# Reading a Binding Site Built Around a Tryptophan

The most distinctive feature of this site is a tryptophan on a target loop, a broad aromatic surface with charged residues on either side. The target is chagasin, a proteinase inhibitor I42 family protein from Spirosoma; proteins of this family block papain-like cysteine proteases. The binder is a small helical protein of 94 residues.

Target sequence: MNLGLLLHIVLSCTNLMPPEDSVRRVRQGEVFTISLPSSIGTGYTWQLARPADSTHLTFMSKRYIAANDLDGGPGTDQFTFRAVKKGRVRLRFQYVRPWEKTLPKDTRYQTFSITIF

Starting binder sequence: SEELVKKILPVLKEELKELEKAGKKGSDEYDMVEFIYDQFKELYDEGYAEDLIKILMGKVEDYPAKVLQKLASVLQIPMLSRIIKRVIKKVEAQ

In silico complex, binder last:
């Protein structure tokens, strides 16, 4: 077993580093997707931390895409938007169990900076 | 049917009372049932009772995007089908 490779994978999967925005450039009128790794069997799912900026984006759908047929296995939460107005907008996602009223202090976040041209 | 939706909400409310009597207020199970109740109540209040019933019965249709958006979080609840089947059985027993 390659210990160096295993350690690299573990460090890449932790929140030991500050989160960084992912950048997207999309044309006005374009339908685009944001995909986030998820595991439905844990009860956790990605959701927007606040409503999307409806001036620049229209939220169209969210769906879960399983990597295989196994219950509770790995998958992807896929969010679909339409770019409506030129400009820059930030989307923040949180990885939560939807029924929980209080977010843990170590809640995972992911931010996307969308430039609509 | 609309009558079925009118019975589902009170049964969910009664499930919450039973869980509270069992000392389970604040548990994940209680919070999951409460969340389902809140989402179903919201859809009912907005006039989507028929769509809610069709979805609960597993009918595949072109549902309004608004309905699908509101149910997206409910669909992520573990053991949702078990909870819903139990509620429907209680409704049918009335």
């Amino acid at each position: 077993m390659n210990l160096g490779l295993l350690l690299h994978i573990v460090l890449s999967c932790t929140n030991l580093m500050p989160p960084e925005d992912s950048v997207r450039r999309v044309r006005q009128g374009e339908v685009f997707t944001i995909s986030l790794p998820s595991s439905i069997g844990t009860g956790y799912t990605w959701q927007l931390a606040r409503p999307a900026d409806s001036t620049h984006l229209t939220f169209m759908s969210k769906r879960y895409i399983a990597a295989n047929d196994l219950d509770g296995g790995p998958g992807t939460d896929q969010f679909t938007f339409r770019a409506v107005k030129k400009g820059r907008v930030r989307l923040r996602f949180q990885y939560v169990r939807p029924w929980e009223k209080t977010l843990p202090k170590d809640t995972r976040y992911q931010t996307f900076s969308i430039t609509i041209f | 049917s609309e009558e079925l939706v009118k019975k589902i909400l009170p049964v969910l409310k009664e499930e919450l009372k039973e869980l509270e009597k069992a000392g389970k207020k604040g548990s994940d199970e209680y919070d999951m049932v409460e969340f389902i109740y809140d989402q179903f109540k919201e859809l009912y209040d907005e006039g989507y009772a028929e769509d809610l019933i069709k979805i609960l019965m597993g009918k595949v249709e072109d549902y309004p995007a608004k309905v699908l958006q509101k149910l997206a979080s409910v669909l992520q609840i573990p053991m949702l089908s078990r909870i819903i089947k139990r509620v429907i059985k209680k409704v049918e027993a009335q």

The tryptophan is W99. Beside it in the target lie P98, the acidic E100 and the basic R97 and K101. A second region, on neighboring strands, offers the greasy L48 and F59 along with T45 and the basic K62. In the starting model, binder helix 2 faces the W99 loop, helix 4 reaches F59, and the loop leading into helix 5 lies between them.

Every structure here is a computer model, and every verdict rests on predicted interface scores, not on measured affinities. Each variant is compared with the current lead, the best design so far, and replaces it only if it scores better.

## 1. D31K + Q69M

Q: On binder helix 2, D31 forms a salt bridge with target K101. On helix 4, Q69 rests against target F59. The variant makes both substitutions, D31K and Q69M. How does it compare with the start?

A: It comes out ahead in the prediction and becomes the current lead. K31 now lies against W99, M69 keeps the contact with F59, and binder E34 loses its salt bridge with K101. A likely factor is that methionine, being nonpolar, suits F59 better than glutamine does, but the two substitutions arrive together and neither can be credited alone.

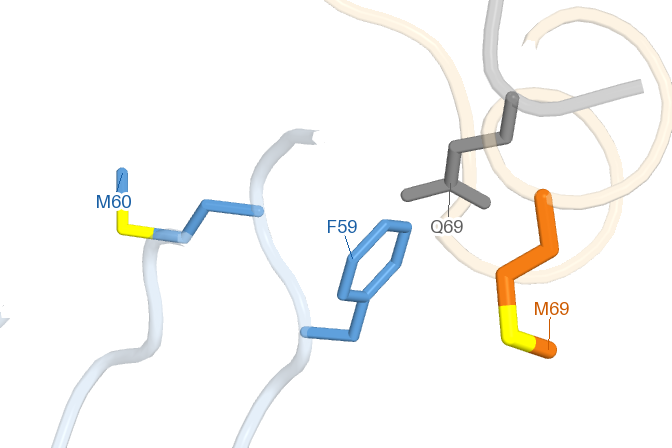
Close-up of Q69M, with the old side chain in gray, the new one in orange and target residues F59 and M60 in blue. Here and below, any dashes link polar atoms that lie close in one sampled model; the text goes by what most predictions agree on, which may be fewer bonds.

## 2. K31P + P78Y

Q: K31, in helix 2, lies against W99. P78, at the start of helix 5, touches target G43 and W99. The variant combines K31P with P78Y. What happens to the score?

A: Predicted affinity decreases sharply, and the current lead stays. The model no longer settles on a trustworthy bound arrangement, so there are no new contacts to interpret. Proline disfavors the middle of a helix, which may be part of the trouble at position 31, though the share due to P78Y remains unknown.

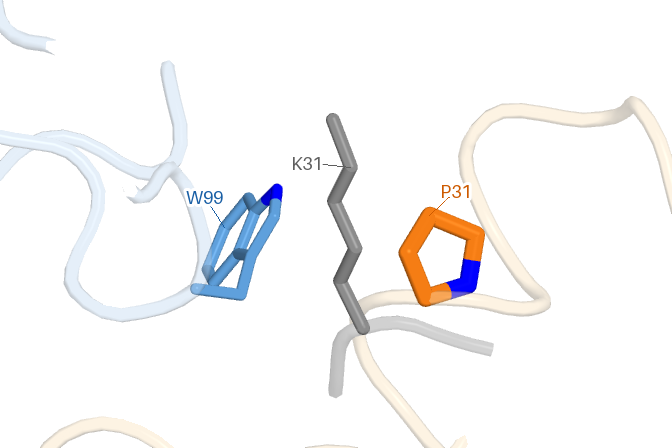
Close-up of K31P, with target residue W99 drawn.

## 3. Q76H + P78V

Q: In the loop before helix 5, Q76 touches target T45 and K62. Its near neighbor P78 meets G43 and W99. Here the substitutions are Q76H and P78V. Is the pair computed to be favorable?

A: It is computed to be strongly unfavorable, and the lead is unchanged. Again the prediction gives no reliable placement of the binder. The contacts therefore cannot explain the result or show which substitution does the harm.

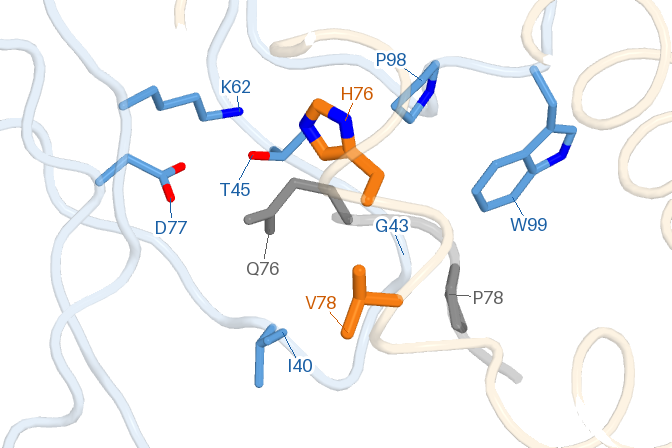
Close-up of Q76H and P78V, the variant laid onto the earlier design's pose, with target residues I40, G43, T45, K62, D77, P98 and W99 drawn.

## 4. S73N

Q: S73 sits in the same binder loop and makes only faint contact with target Q47 and P98. S73N is the sole substitution. Which side chain does the score prefer?

A: The asparagine: the variant is superior by the score and becomes the current lead. N73 hydrogen-bonds to Q47 and lies against it, while Q76 gives up its packing on T45. The likely reason is that asparagine's larger, polar amide can reach and pair with the polar Q47 where the short serine hardly does.

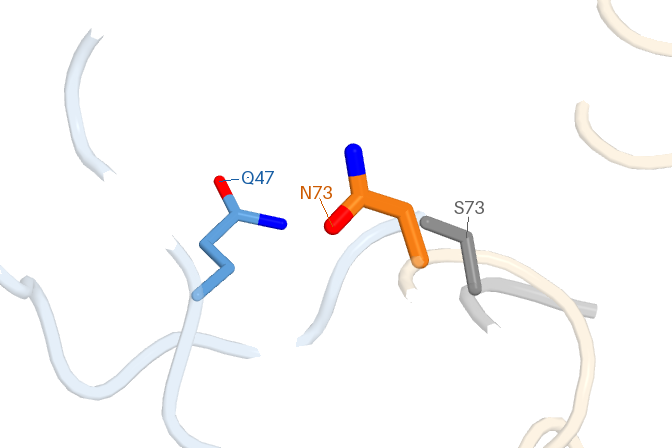
Close-up of S73N, with target residue Q47 drawn.

## 5. D28F + F35V

Q: Both positions are on helix 2. D28 forms a salt bridge with target R97 but also sits near E100, which carries the same charge. F35 packs against P98 and W99. What does the variant D28F + F35V do to the prediction?

A: It falls far behind, so the lead holds its place. No dependable bound pose emerges. The variant removes an acid that pairs with R97 and shrinks an aromatic side chain that covers W99; either loss could plausibly hurt, and the test does not separate them.

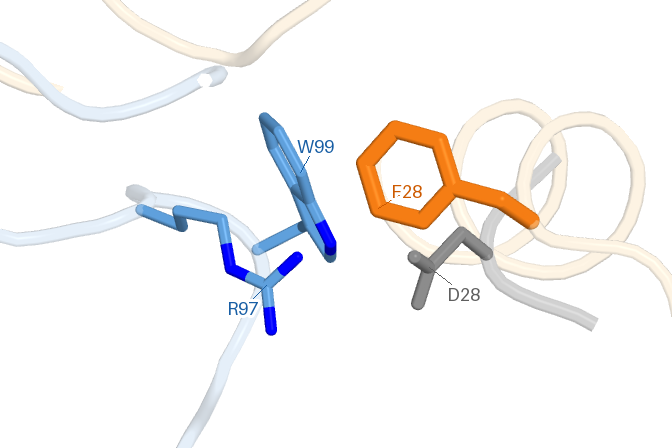
Close-up of D28F, the variant laid onto the earlier design's pose, with target residues R97 and W99 drawn.

## 6. N73H + Q76H

Q: In the current lead, N73 hydrogen-bonds to Q47 and packs on it, while Q76 hydrogen-bonds to T45. The variant places histidine at both loop positions, N73H + Q76H. Does the score rise or fall?

A: It falls; the variant is inferior and is not kept. H73 still touches Q47 but without the hydrogen bond. H76 is busy, packing on I40, T45 and Y64 and hydrogen-bonding to D77 and to the backbone of Y44. Elsewhere, however, binder L68 leaves F59 and M69 leaves L48. Perhaps the new polar contacts do not repay that lost greasy packing, but the two histidines cannot be judged separately.

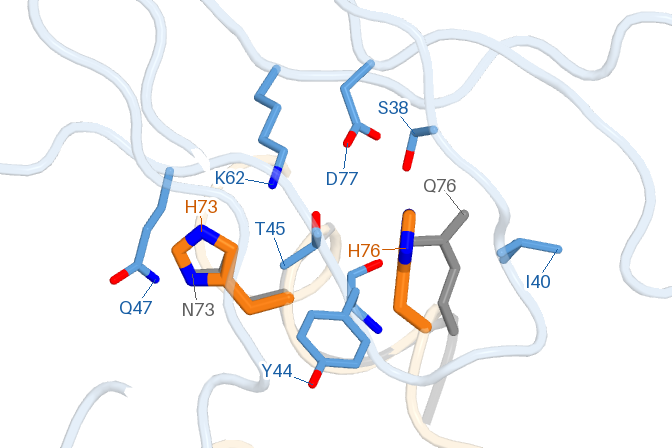
Close-up of Q76H and N73H, the old binder laid onto the new pose, with target residues S38, I40, Y44, T45, Q47, K62 and D77 drawn.

## 7. M32Q

Q: M32, on helix 2, lies against W99. The variant is M32Q alone. How does a polar side chain fare here?

A: It comes out behind in the prediction, and M32 stays. Q32 still packs on W99, and Q76 regains its contact with T45, so the contacts show no obvious loss. One possibility is that a polar amide is a less natural partner for the aromatic ring than methionine.

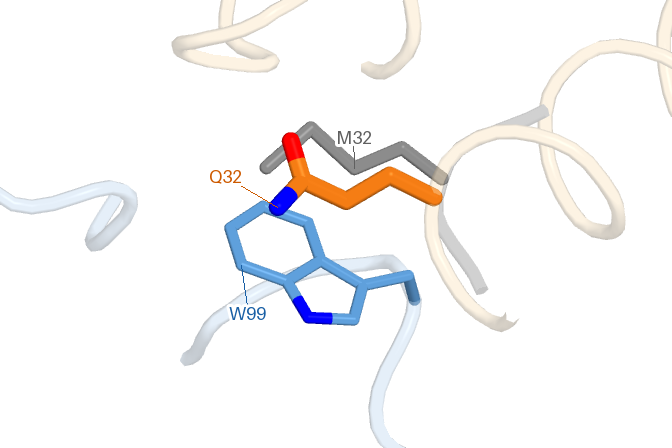
Close-up of M32Q, with target residue W99 drawn.

## 8. D38L

Q: D38 lies further along helix 2 and has no steady contact with the target. The substitution is D38L. Can a position away from the interface change the score?

A: Yes, and here predicted affinity decreases, so the lead is retained. L38 makes no steady target contact either. Binder A65 gains packing on F59, and Q76 gains packing on T45, neither of which accounts for the poorer result. The contacts leave it unexplained.

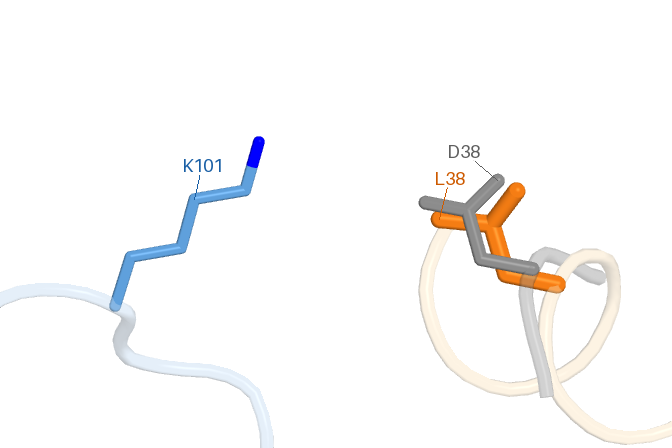
Close-up of D38L, with target residue K101 drawn.

## 9. D28E

Q: D28 bridges to R97 and sits close to the like-charged E100. D28E keeps the negative charge on a longer side chain. What does the added length do?

A: The variant is inferior by the score, and D28 remains. E28 keeps the R97 salt bridge, adds a hydrogen bond to W99 and is still near E100. K31 now pairs with E100 and E34 with K101, while Q76 packs on T45. On the other side, K31 leaves W99, L68 leaves F59 and A72 leaves K62. The lost packing may outweigh the added polar contacts, a tentative reading of a mixed picture.

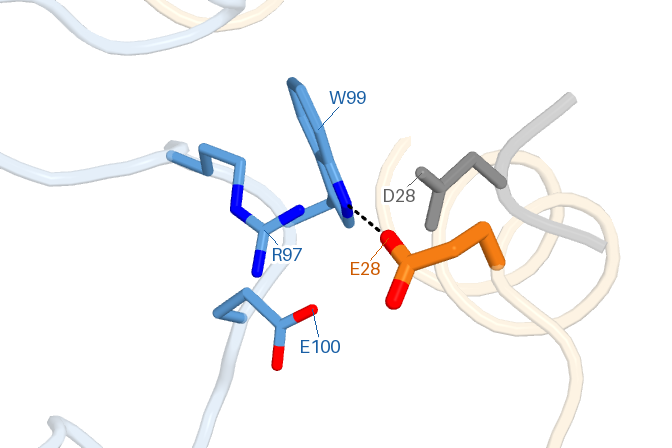
Close-up of D28E, with target residues R97, W99 and E100 drawn.

## 10. M32F + M69P

Q: M32 covers part of W99 from helix 2, and M69 packs on L48 and F59 from helix 4. The variant is M32F + M69P. How does it rank?

A: Far behind the current lead, which carries on unchanged. The model finds no convincing bound pose. Proline within helix 4 is a plausible culprit, since it fits poorly in helices, but M32F has no separate test and cannot be cleared or blamed.

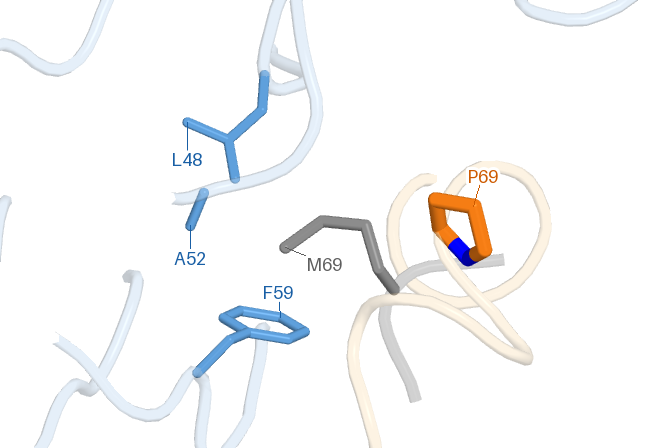
Close-up of M69P, with target residues L48, A52 and F59 drawn.

## 11. Y63V

Q: Y63 is in a binder loop and has no steady contact with the target. Y63V is the only substitution. What does the score make of it?

A: The substitution is computed to be favorable, and the variant becomes the current lead. V63 does not touch the target steadily either, so the contacts offer no reason for the gain. Any benefit presumably acts within the binder itself.

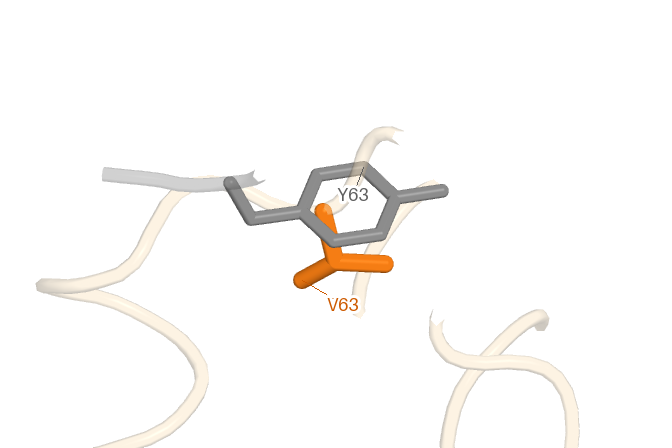
Close-up of Y63V, where no target residue is close enough to be drawn.

## 12. A72E

Q: A72, in the loop after helix 4, packs on the basic K62 of the target. A72E puts an acid there. Is this a good match?

A: Not according to the prediction: the variant is far inferior, and A72 stays. E72 still packs on K62, but no salt bridge appears. Q76 exchanges its hydrogen bond to T45 for packing, and P78 gains contact with W99, yet L68 leaves F59 and M69 leaves L48. The likely problem is size: a bulkier side chain may disturb the greasy packing beside it.

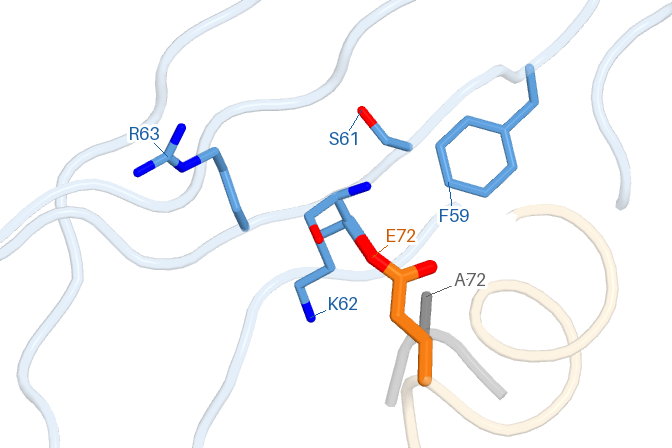
Close-up of A72E, with target residues F59, S61, K62 and R63 drawn.

## 13. M32Q

Q: The same substitution at M32, which packs on W99, is now made in the lead that carries V63. Does the new background matter?

A: The variant scores about level with the lead, so M32 is kept. Q32 again packs on W99. D28 gains packing and a hydrogen bond to W99, and P78 also reaches that ring, while K31 leaves it and Q76 loses a hydrogen bond to K62. These gains and losses may roughly cancel, which suggests that the cost of glutamine depends on its surroundings.

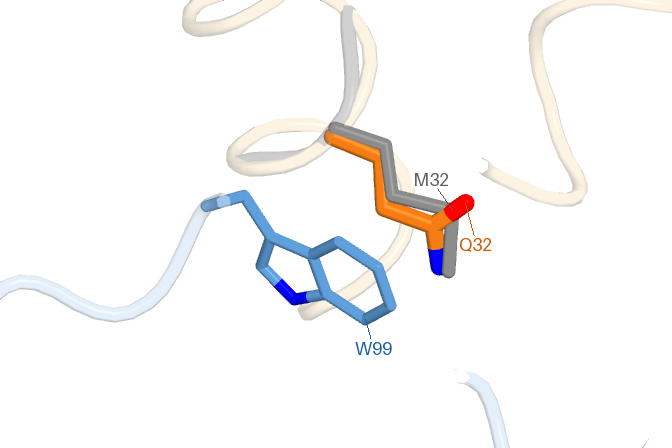
Close-up of M32Q, with target residue W99 drawn.

## 14. V60Y + M79Q

Q: V60, in a binder loop, and M79, on helix 5, both lack steady contact with the target. The variant is V60Y + M79Q. What follows?

A: Predicted affinity increases by a large margin, and this variant becomes the current lead. The whole pose shifts. Q79 hydrogen-bonds to the backbone of G41 and packs on W99, while Y60 only grazes K62. E34 regains its salt bridge with K101, L68 packs on S61 and N73 on K62. In exchange, D28 loses R97, K31 leaves W99 and Q76 loses its hydrogen bond to T45. Q79's polar amide, suited to pairing with exposed backbone, probably contributes, but the pair was never split.

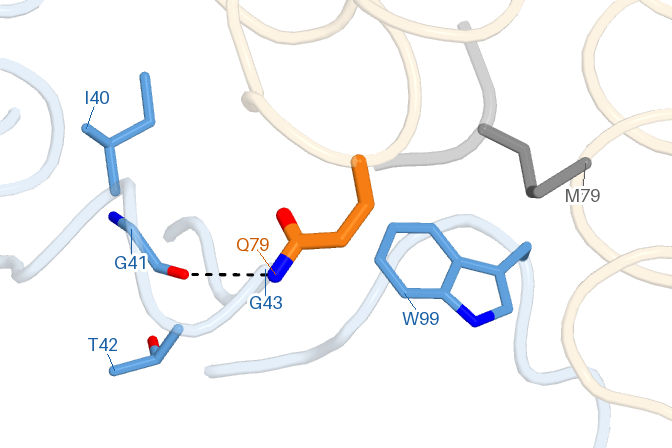
Close-up of M79Q, the old binder laid onto the new pose, with target residues I40, G41, T42, G43 and W99 drawn.

## 15. M57Q

Q: M57, on helix 3, has no steady contact with the target. The substitution is M57Q. Does it shift the ranking?

A: Hardly: the score is about the same, and the lead keeps M57. Q57 makes no steady contact either, which fits a position that has little direct bearing on the interface.

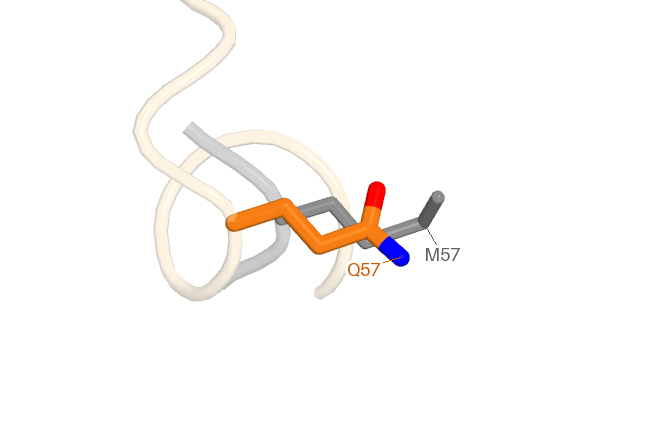
Close-up of M57Q, where no target residue is close enough to be drawn.

## 16. M32Q

Q: M32 still packs on W99 in the shifted pose. M32Q is tested in this lead too. Which residue comes out ahead?

A: Neither, to any meaningful degree; the two are nearly equal in the prediction, and M32 stays. Q32 holds its place on W99, and K31 returns to that ring. Both side chains are flexible and of similar length, which may be why either can cover the tryptophan here.

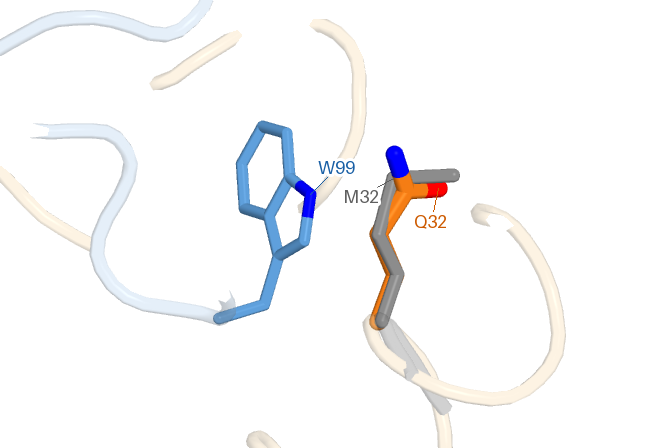
Close-up of M32Q, with target residue W99 drawn.

## The final design

The best design overall is the V60Y + M79Q variant, which also carries D31K, Q69M, S73N and Y63V. It is predicted to be far better than the start, with a confidently modelled interface.

Final binder sequence: SEELVKKILPVLKEELKELEKAGKKGSDEYKMVEFIYDQFKELYDEGYAEDLIKILMGKYEDVPAKVLMKLANVLQIPQLSRIIKRVIKKVEAQ

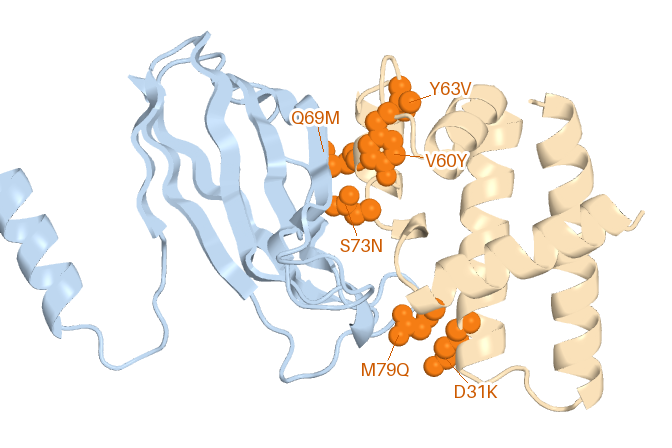
The whole final complex, with the target in pale blue, the binder in pale orange and the side chains that differ from the start as orange spheres.

## What this target wants from a binder

The predictions favor a binder that covers W99 from more than one side. From helix 2, F35 packs on P98 and W99 and M32 on W99; from the far side come I77, Q79 and L80. An aromatic at 35 looks worth keeping, though F35V was tested only alongside D28F. At 32, methionine is the safe choice, with glutamine ranging from worse to equal.

Around that ring, the predictions favor matching charge. In the final model K31 pairs with E100 and E34 with K101. D28 has lost its R97 partner and sits near the like-charged E100, yet the longer glutamate scored worse in an earlier lead, so aspartate remains the better-supported choice.

The strand region calls for greasy side chains on helix 4: L68 on F59 and S61, M69 on L48 and F59. Next to them, position 72 should stay small, as A72E fared badly despite facing K62. Position 73 favors asparagine, which in the final model hydrogen-bonds to the backbone of R63 and Y64. At 79, glutamine reaches the backbone of G41, though its gain came together with V60Y.

What to avoid is proline inside helices 2 and 4, and casual changes at P78 or Q76, since every variant touching them lost; all of these were tested only in pairs, so the warning is provisional. Finally, positions without target contact still deserve attention: D38L hurt, Y63V helped and M57Q changed little, and the contacts alone would not have foretold which.